Client: What surface does my minibinder cover on its target, a DUF736 family protein from Roseobacteraceae?

Target sequence: MTTNCIKFESAVIETAKGVDSISTLPFDIDITVEPVASDNPMAPTHRVLGRSPRGSLVECGGIWKKQNRDAGCDYFTLSIRDFGFNANLGKAANQSDNMVQEVIPWSSKEA

Starting binder: SKLKEFMKYFKKNYSDDAVQMGIWIFAEDGEKLFEKILSAKSDKELKKIVEDRAKRNFINPSESFYVKLEAFSKALKEILKLKKAGELSFLNN

Structure prediction before any mutation:
């Protein structure tokens, strides 16, 4: 098992908790993700909790479901606002279901 | 649109890895990018278009990202060969 791969508790990730260690050049953090029930389509599907130096889980970001209207498909994104970190989620290679999601970082250079 | 019909064909006929890359690549200005892909004149030009777009926004890509990118690129090459052979009529208009 590698870093930057969220392990969800079930294949229906929209309603599942998950855990990961996100390692990048500027930071290394343990996270948990918890589903959020909301009728607002702009709300995240999960909150992202990072482990603080004192060991407490602190909300630091979210996961959102995005629609690719041109292609007619959906996908998930993850953001950790405190670090300006953004990523796409995707089914990990060689997995039979969606329980393991790769965290694929991206950035906008136009910020 | 051609892109929506392409993605329906893609989802039915290619791996989840290839499809996931397509979903990400076409998320922004997807129809413009798709027309550029269809107009590519060589495998080298196609590869450059796809790789430039895939890498524009992604940083520190994982091995899984490159597995998906390779699967997507191989699928595109196959589809363009079928199009050139007169198959996949929805692409030849």

Consultant: It covers several strands and adjoining loops. Binder Ile23 lies against target Cys73 and Tyr75, while binder Trp24, Phe58 and Phe65 gather around target Ile104. The first helix rests on target Asp70 and Ala71, and backbone hydrogen bonds reach target Pro105 and Ser107. All structures and binding effects here are computed, not measured. Each step alters the best binder so far, the parent.

Client: Does K4Y+E31F+S64M lose or gain affinity relative to the parent?

Consultant: It is predicted to lose affinity. In the parent, Lys4 touches target Asp70 and Ala71, Glu31 sits near that like-charged aspartate, and Ser64 makes little contact. The variant cannot be placed reliably, leaving the cause open.

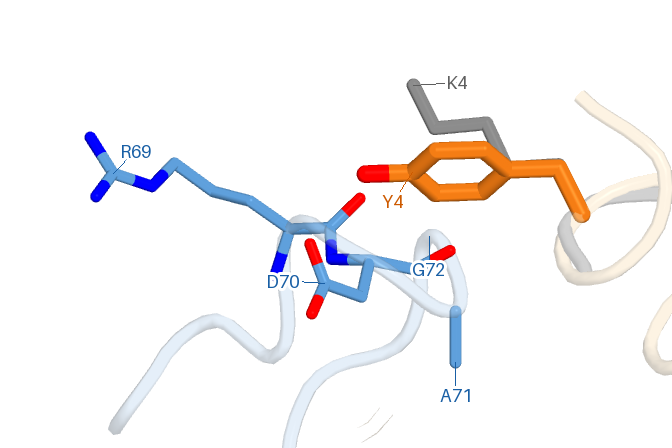
K4Y (old side chain gray, new orange) overlaid on the parent's pose, near target Asp70 and Ala71 (blue). Dashes in these pictures mark polar contacts in a single prediction; the text goes by what most predictions agree on, which may be fewer bonds.

Client: If the binder carries M7N, does binding get stronger?

Consultant: No, it is expected to weaken. Met7, on the first helix, contacts target Ala71. No dependable pose emerges with asparagine, which may be too polar for this spot.

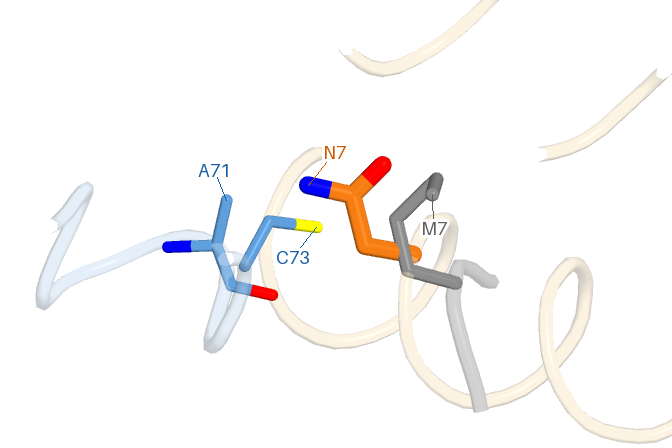
M7N beside target Ala71 and Cys73.

Client: Estimate whether A27I+I59K improves, impairs or maintains binding.

Consultant: Predicted binding improves greatly, making this the parent. Both are loop positions. Ile27 keeps alanine's contact with target Tyr75 and adds Trp106. Lys59 retains the backbone bond to target Pro105, packing there instead of on Trp106 and Ser107. Binder Glu28 and Asp29 also engage target Lys109. This step alone cannot divide the credit.

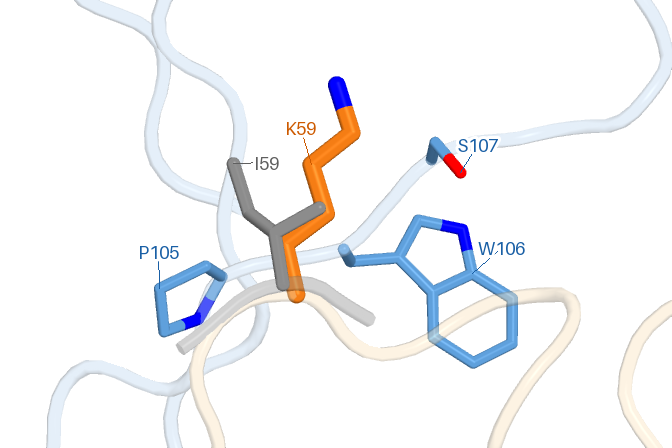
I59K with target Pro105, Trp106 and Ser107.

Client: Summarise the binding consequence of I27V.

Consultant: Sharply reduced binding is predicted. Valine still touches target Tyr75 but misses Trp106, and binder Lys59 loses its backbone bond. Isoleucine's extra carbon apparently lets it span both aromatic rings.

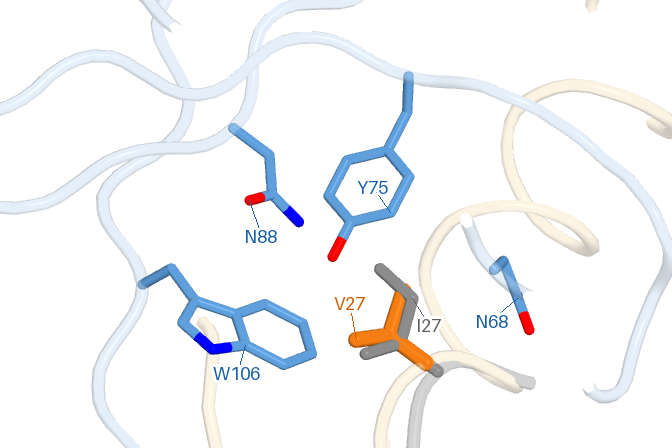
I27V with target Tyr75 and Trp106.

Client: Tell me whether R56H gains or loses affinity.

Consultant: It loses predicted affinity. Arg56, on the fourth helix, only grazes target Ser107 and Lys109, whereas histidine rests against that lysine. The contacts don't explain the loss.

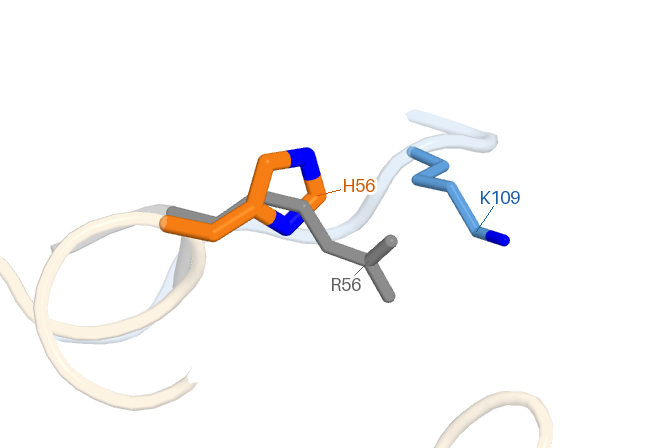
R56H beside target Lys109.

Client: Is L3I+I23L+K68Y the better binder?

Consultant: No, it is predicted to be much worse, with no trustworthy pose. In the parent, Leu3 touches target Asp70 and Ala71, Ile23's backbone bonds to target Asn68, and Lys68 bonds to target Lys91 and Glu102. Any of the changes could be responsible.

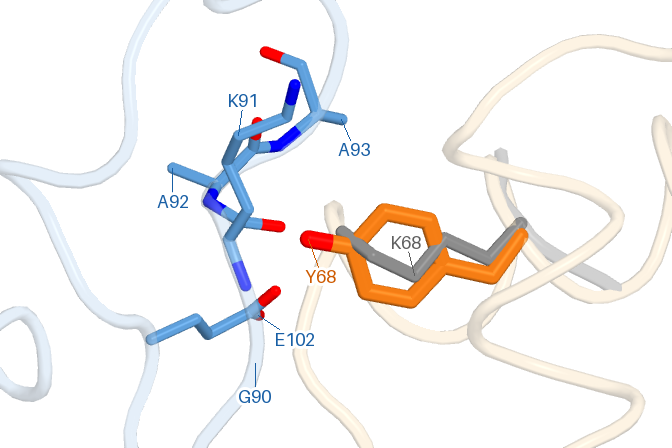
K68Y overlaid on the parent's pose, near target Lys91 and Glu102.

Client: Where does M7L leave affinity relative to the parent?

Consultant: Far lower, by prediction. Leucine touches target Ala71 and Cys73 as methionine does, but binder Lys4 loses its packing and Ile23 its bond to target Asn68. The branched side chain may shift how the helices sit.

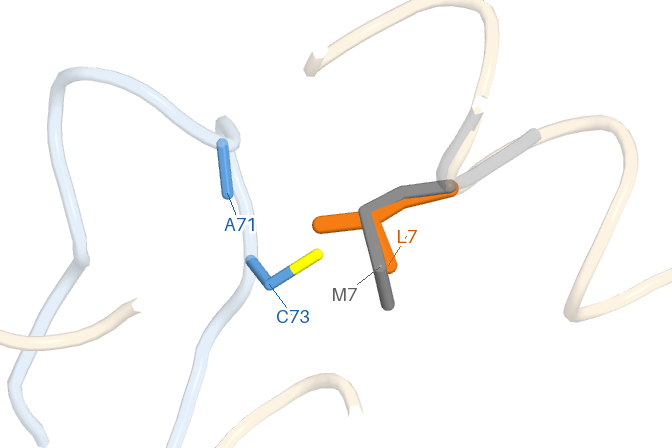
M7L beside target Ala71 and Cys73.

Client: Would K68W strengthen binding?

Consultant: No, modelled binding weakens greatly, and the pose is uncertain. Lys68, on the fifth helix, hydrogen-bonds to target Lys91's backbone and forms a salt bridge with target Glu102. A bulky, neutral ring probably cannot replace that flexible, charged group.

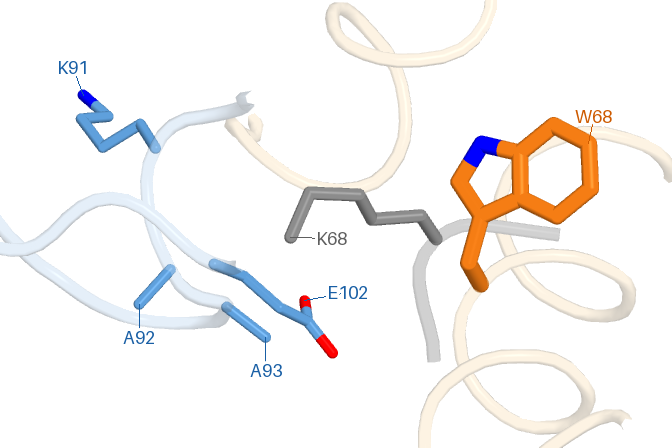
K68W overlaid on the parent's pose, near target Lys91 and Glu102.

Client: What is your estimate for M7F?

Consultant: It improves predicted binding and is carried forward. Phenylalanine keeps the contact with target Ala71 but not Cys73. Binder Ser64 gains packing on target Ala92, while some other contacts disappear. The flat ring may fit better, though the contacts don't clearly show why.

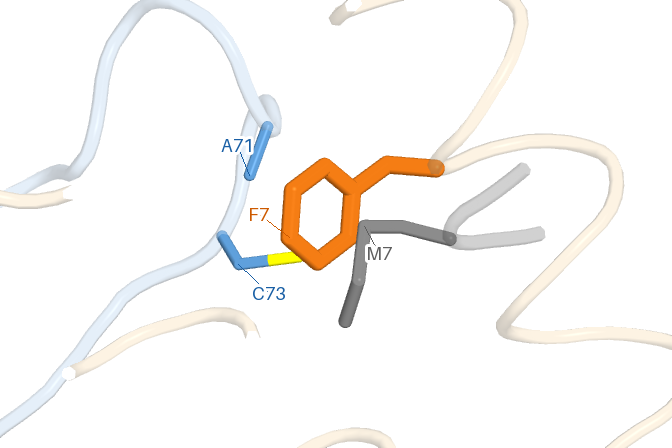
M7F beside target Ala71 and Cys73.

Client: Sum up the effect of I23T+E28F+A71K.

Consultant: Computed binding is greatly reduced. Thr23 keeps isoleucine's contacts, and binder Lys71 adds a hydrogen bond to target Asn94. Phe28, however, lacks glutamate's hydrogen bonds to target Ser108 and Lys109, and binder Ile27 leaves target Trp106. Those losses plausibly outweigh the gains.

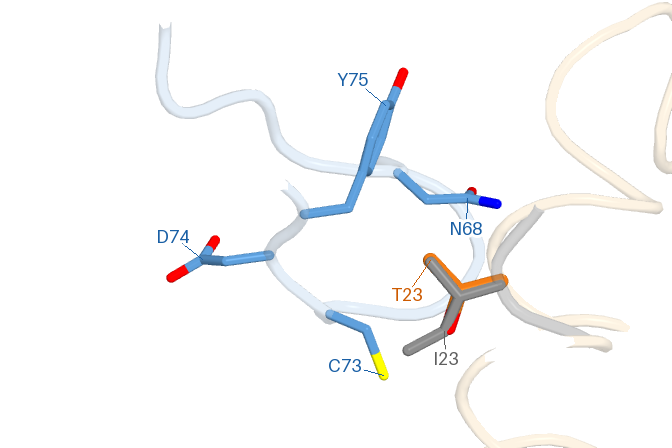
I23T with target Asn68, Cys73 and Tyr75.

Client: Does E28F+G30S gain or lose affinity?

Consultant: A large loss is predicted, with no reliable placement. Gly30 hardly reaches target Asp70, whereas Glu28 lies along target Trp106, Ser108 and Lys109. Removing its hydrogen bonds is again a suspect, though not an isolated one.

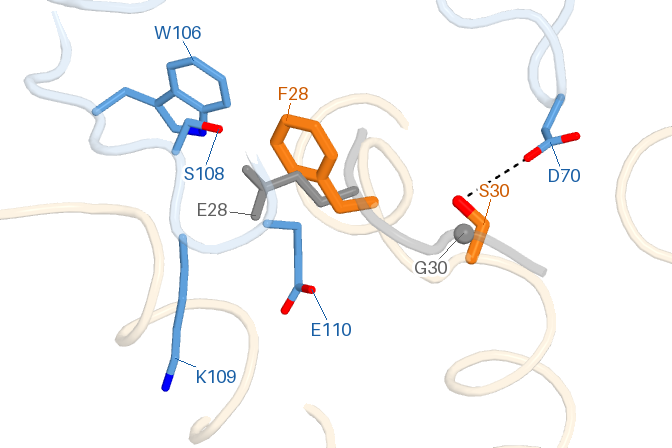
E28F+G30S with target Asp70, Trp106, Ser108 and Lys109.

Client: Is D29E+F58G better than the parent?

Consultant: No, predicted far worse. Glu29 preserves the salt bridge to target Lys109. Phe58 covers target Ile104 and Trp106, but glycine only skims that surface, and binder Glu28 loses its hydrogen bonds. Uncovering the hydrophobic patch is the likelier cause.

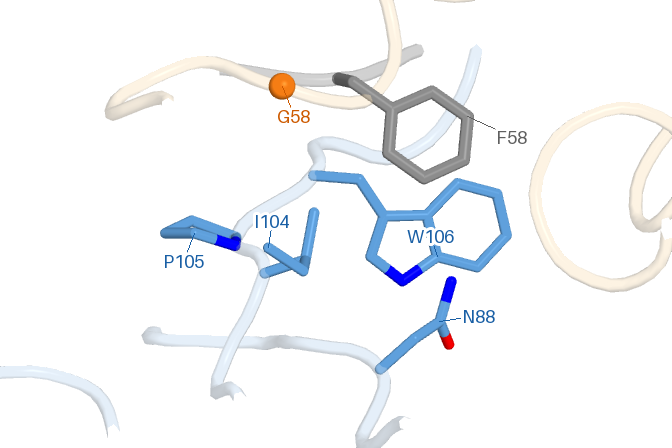
F58G with target Ile104, Pro105 and Trp106.

Client: Does affinity rise or fall with F10L+V67I+A71K?

Consultant: Predicted affinity falls steeply. Neither residue at binder position 10 has steady target contact, Ile67 touches target Ala93 as valine does, and Lys71 reaches target Asn94. Elsewhere, binder Lys4, Ile23 and Trp24 lose contacts, suggesting an indirect shift in the fit.

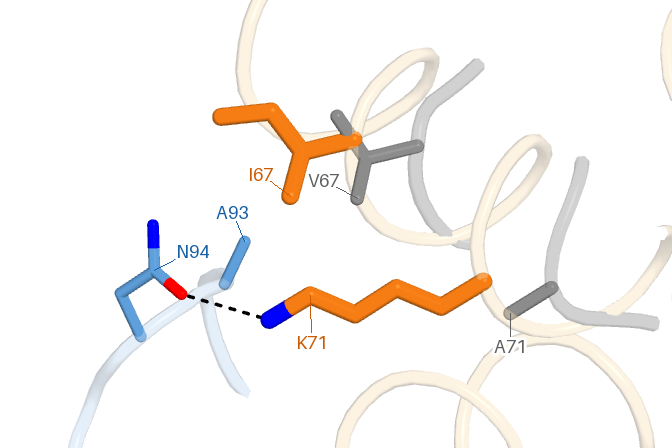
V67I+A71K beside target Ala93 and Asn94.

Client: With Y9E+N60G, would the binder hold more tightly?

Consultant: No, it is expected to bind far more weakly. Neither Tyr9, on the first helix, nor loop residue Asn60 steadily touches the target, and the variant's pose is unresolved, so contacts offer no explanation.

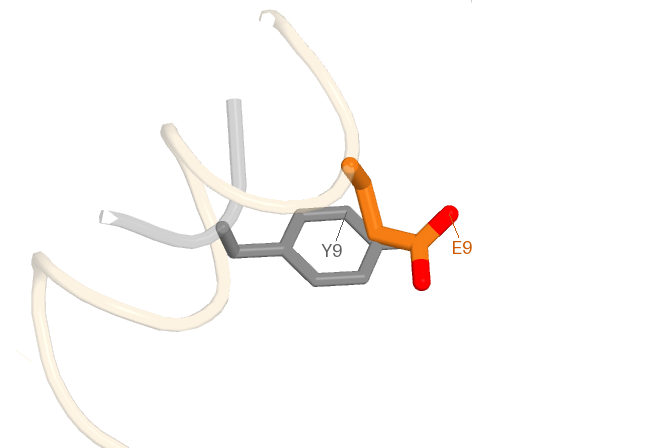
Y9E overlaid on the parent's pose, with no target residue close enough to draw.

Client: Does N60G alone improve, impair or maintain binding?

Consultant: It severely impairs predicted binding. Glycine brushes target Pro105, and despite some new contacts, binder Glu28 leaves target Trp106 and binder Ser64 leaves target Ala92. Glycine may loosen the loop carrying Phe58 and Lys59.

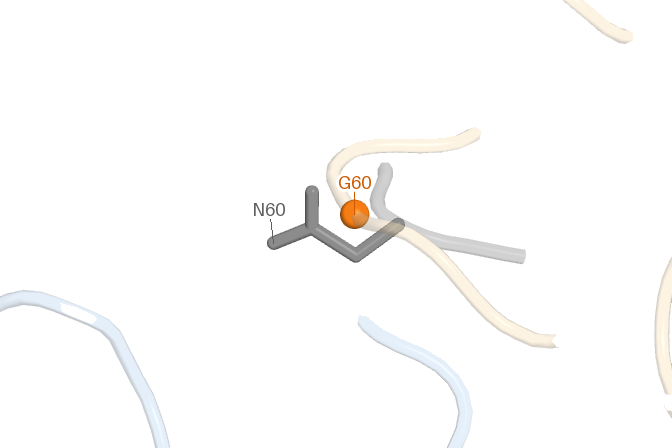
N60G, with no target residue close enough to draw.

Client: What is the consequence of G22A+R56I+F58L?

Consultant: Much weaker modelled binding, without a credible pose. In the parent, Gly22 grazes target Asn68, Arg56 lies against target Lys109 despite their like charges, and Phe58 covers target Ile104 and Trp106. Losing the ring or crowding position 22 could each contribute.

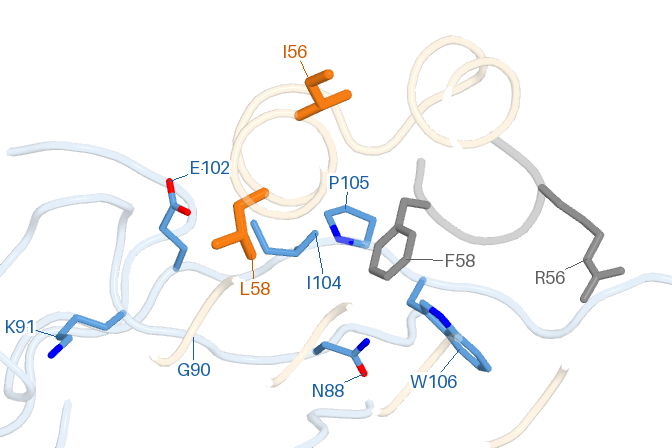
R56I+F58L overlaid on the parent's pose, near target Ile104 and Trp106.

Client: Tell me which way F7I+K11M+F65I moves affinity.

Consultant: Far down, in the prediction. Ile7 and Ile65 still touch target Ala71 and Ile104 respectively, but Met11 loses lysine's contact with target Cys73. Isoleucines may fill the rings' spaces poorly, though no change is isolated.

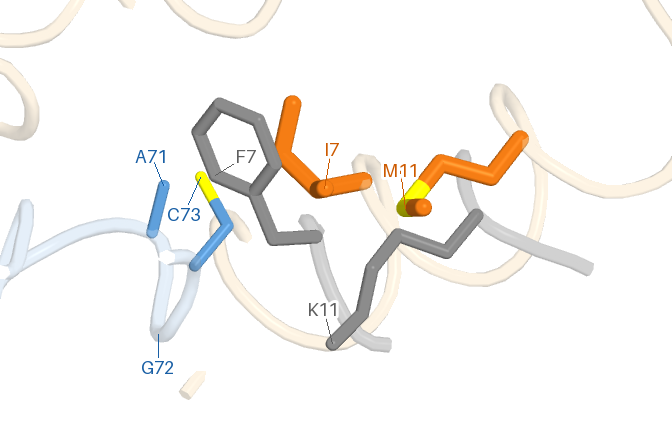
F7I+K11M with target Ala71, Gly72 and Cys73.

Client: Is G30S+R53K+A71K the better binder here?

Consultant: Yes, predicted better, and it becomes the parent. Ser30, on the third helix, hydrogen-bonds to target Asp70, which glycine scarcely reaches. Binder Lys71 bonds to target Asn94 where alanine has no steady contact, and position 53 stays off the interface. The new bonds plausibly help, but both changes also occur in losing combinations, so neither guarantees a gain.

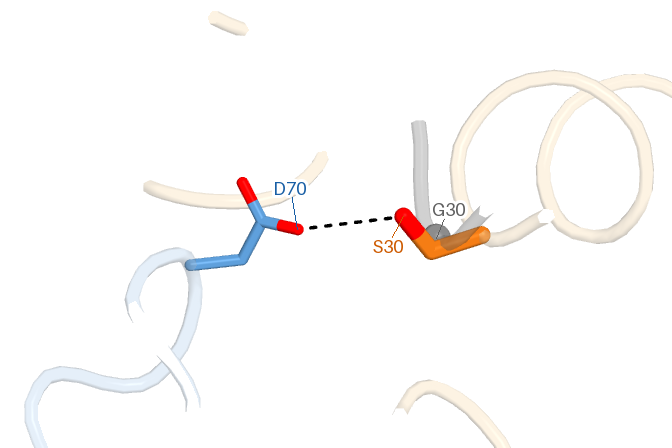
G30S beside target Asp70.

Client: Does E28Y+F58L lose or gain affinity against that parent?

Consultant: It is predicted to lose heavily, and cannot be placed with confidence. It replaces both Glu28, which bonds to target Ser108 and Lys109, and Phe58, which covers target Ile104. Both also touch target Trp106, so that patch probably suffers.

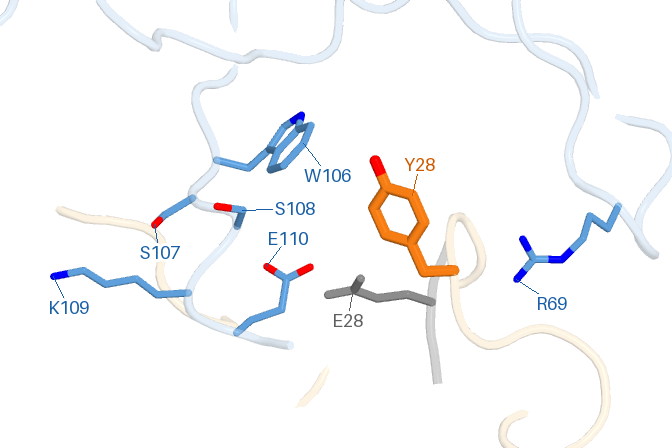
E28Y with target Trp106, Ser108 and Lys109.

Client: Which design is best overall?

Consultant: The one carrying M7F+A27I+G30S+R53K+I59K+A71K. It is predicted to bind far better than the start, with a confidently modelled interface.

Final sequence: SKLKEFFKYFKKNYSDDAVQMGIWIFIEDSEKLFEKILSAKSDKELKKIVEDKAKRNFKNPSESFYVKLEKFSKALKEILKLKKAGELSFLNN

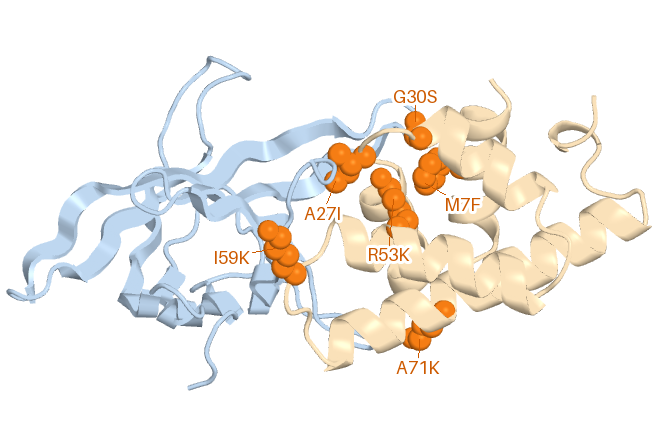
The final complex, target pale blue and binder pale orange, with side chains that differ from the start as orange spheres.

Client: So what does this target want from a binder?

Consultant: The predictions favor a hydrophobic centre: binder Trp24, Phe58 and Phe65 around target Ile104, binder Ile23 on target Cys73 and Tyr75, and binder Ile27 spanning target Tyr75 and Trp106. At binder position 7, phenylalanine fares better than methionine, while leucine and asparagine fare worse.

Around that centre they favor polar partners: Glu28 for target Ser108 and Lys109, Ser30 for target Asp70, Lys68 for target Lys91's backbone, and Lys71 for target Asn94. Binder Asn57 and Lys59 add backbone pairing with target Ser107 and Pro105.

They disfavor shortening Ile27, histidine at 56, glycine at 60 and tryptophan at 68. Aromatics at 28 and smaller residues at 58 also look best avoided, although that evidence comes only from combined changes.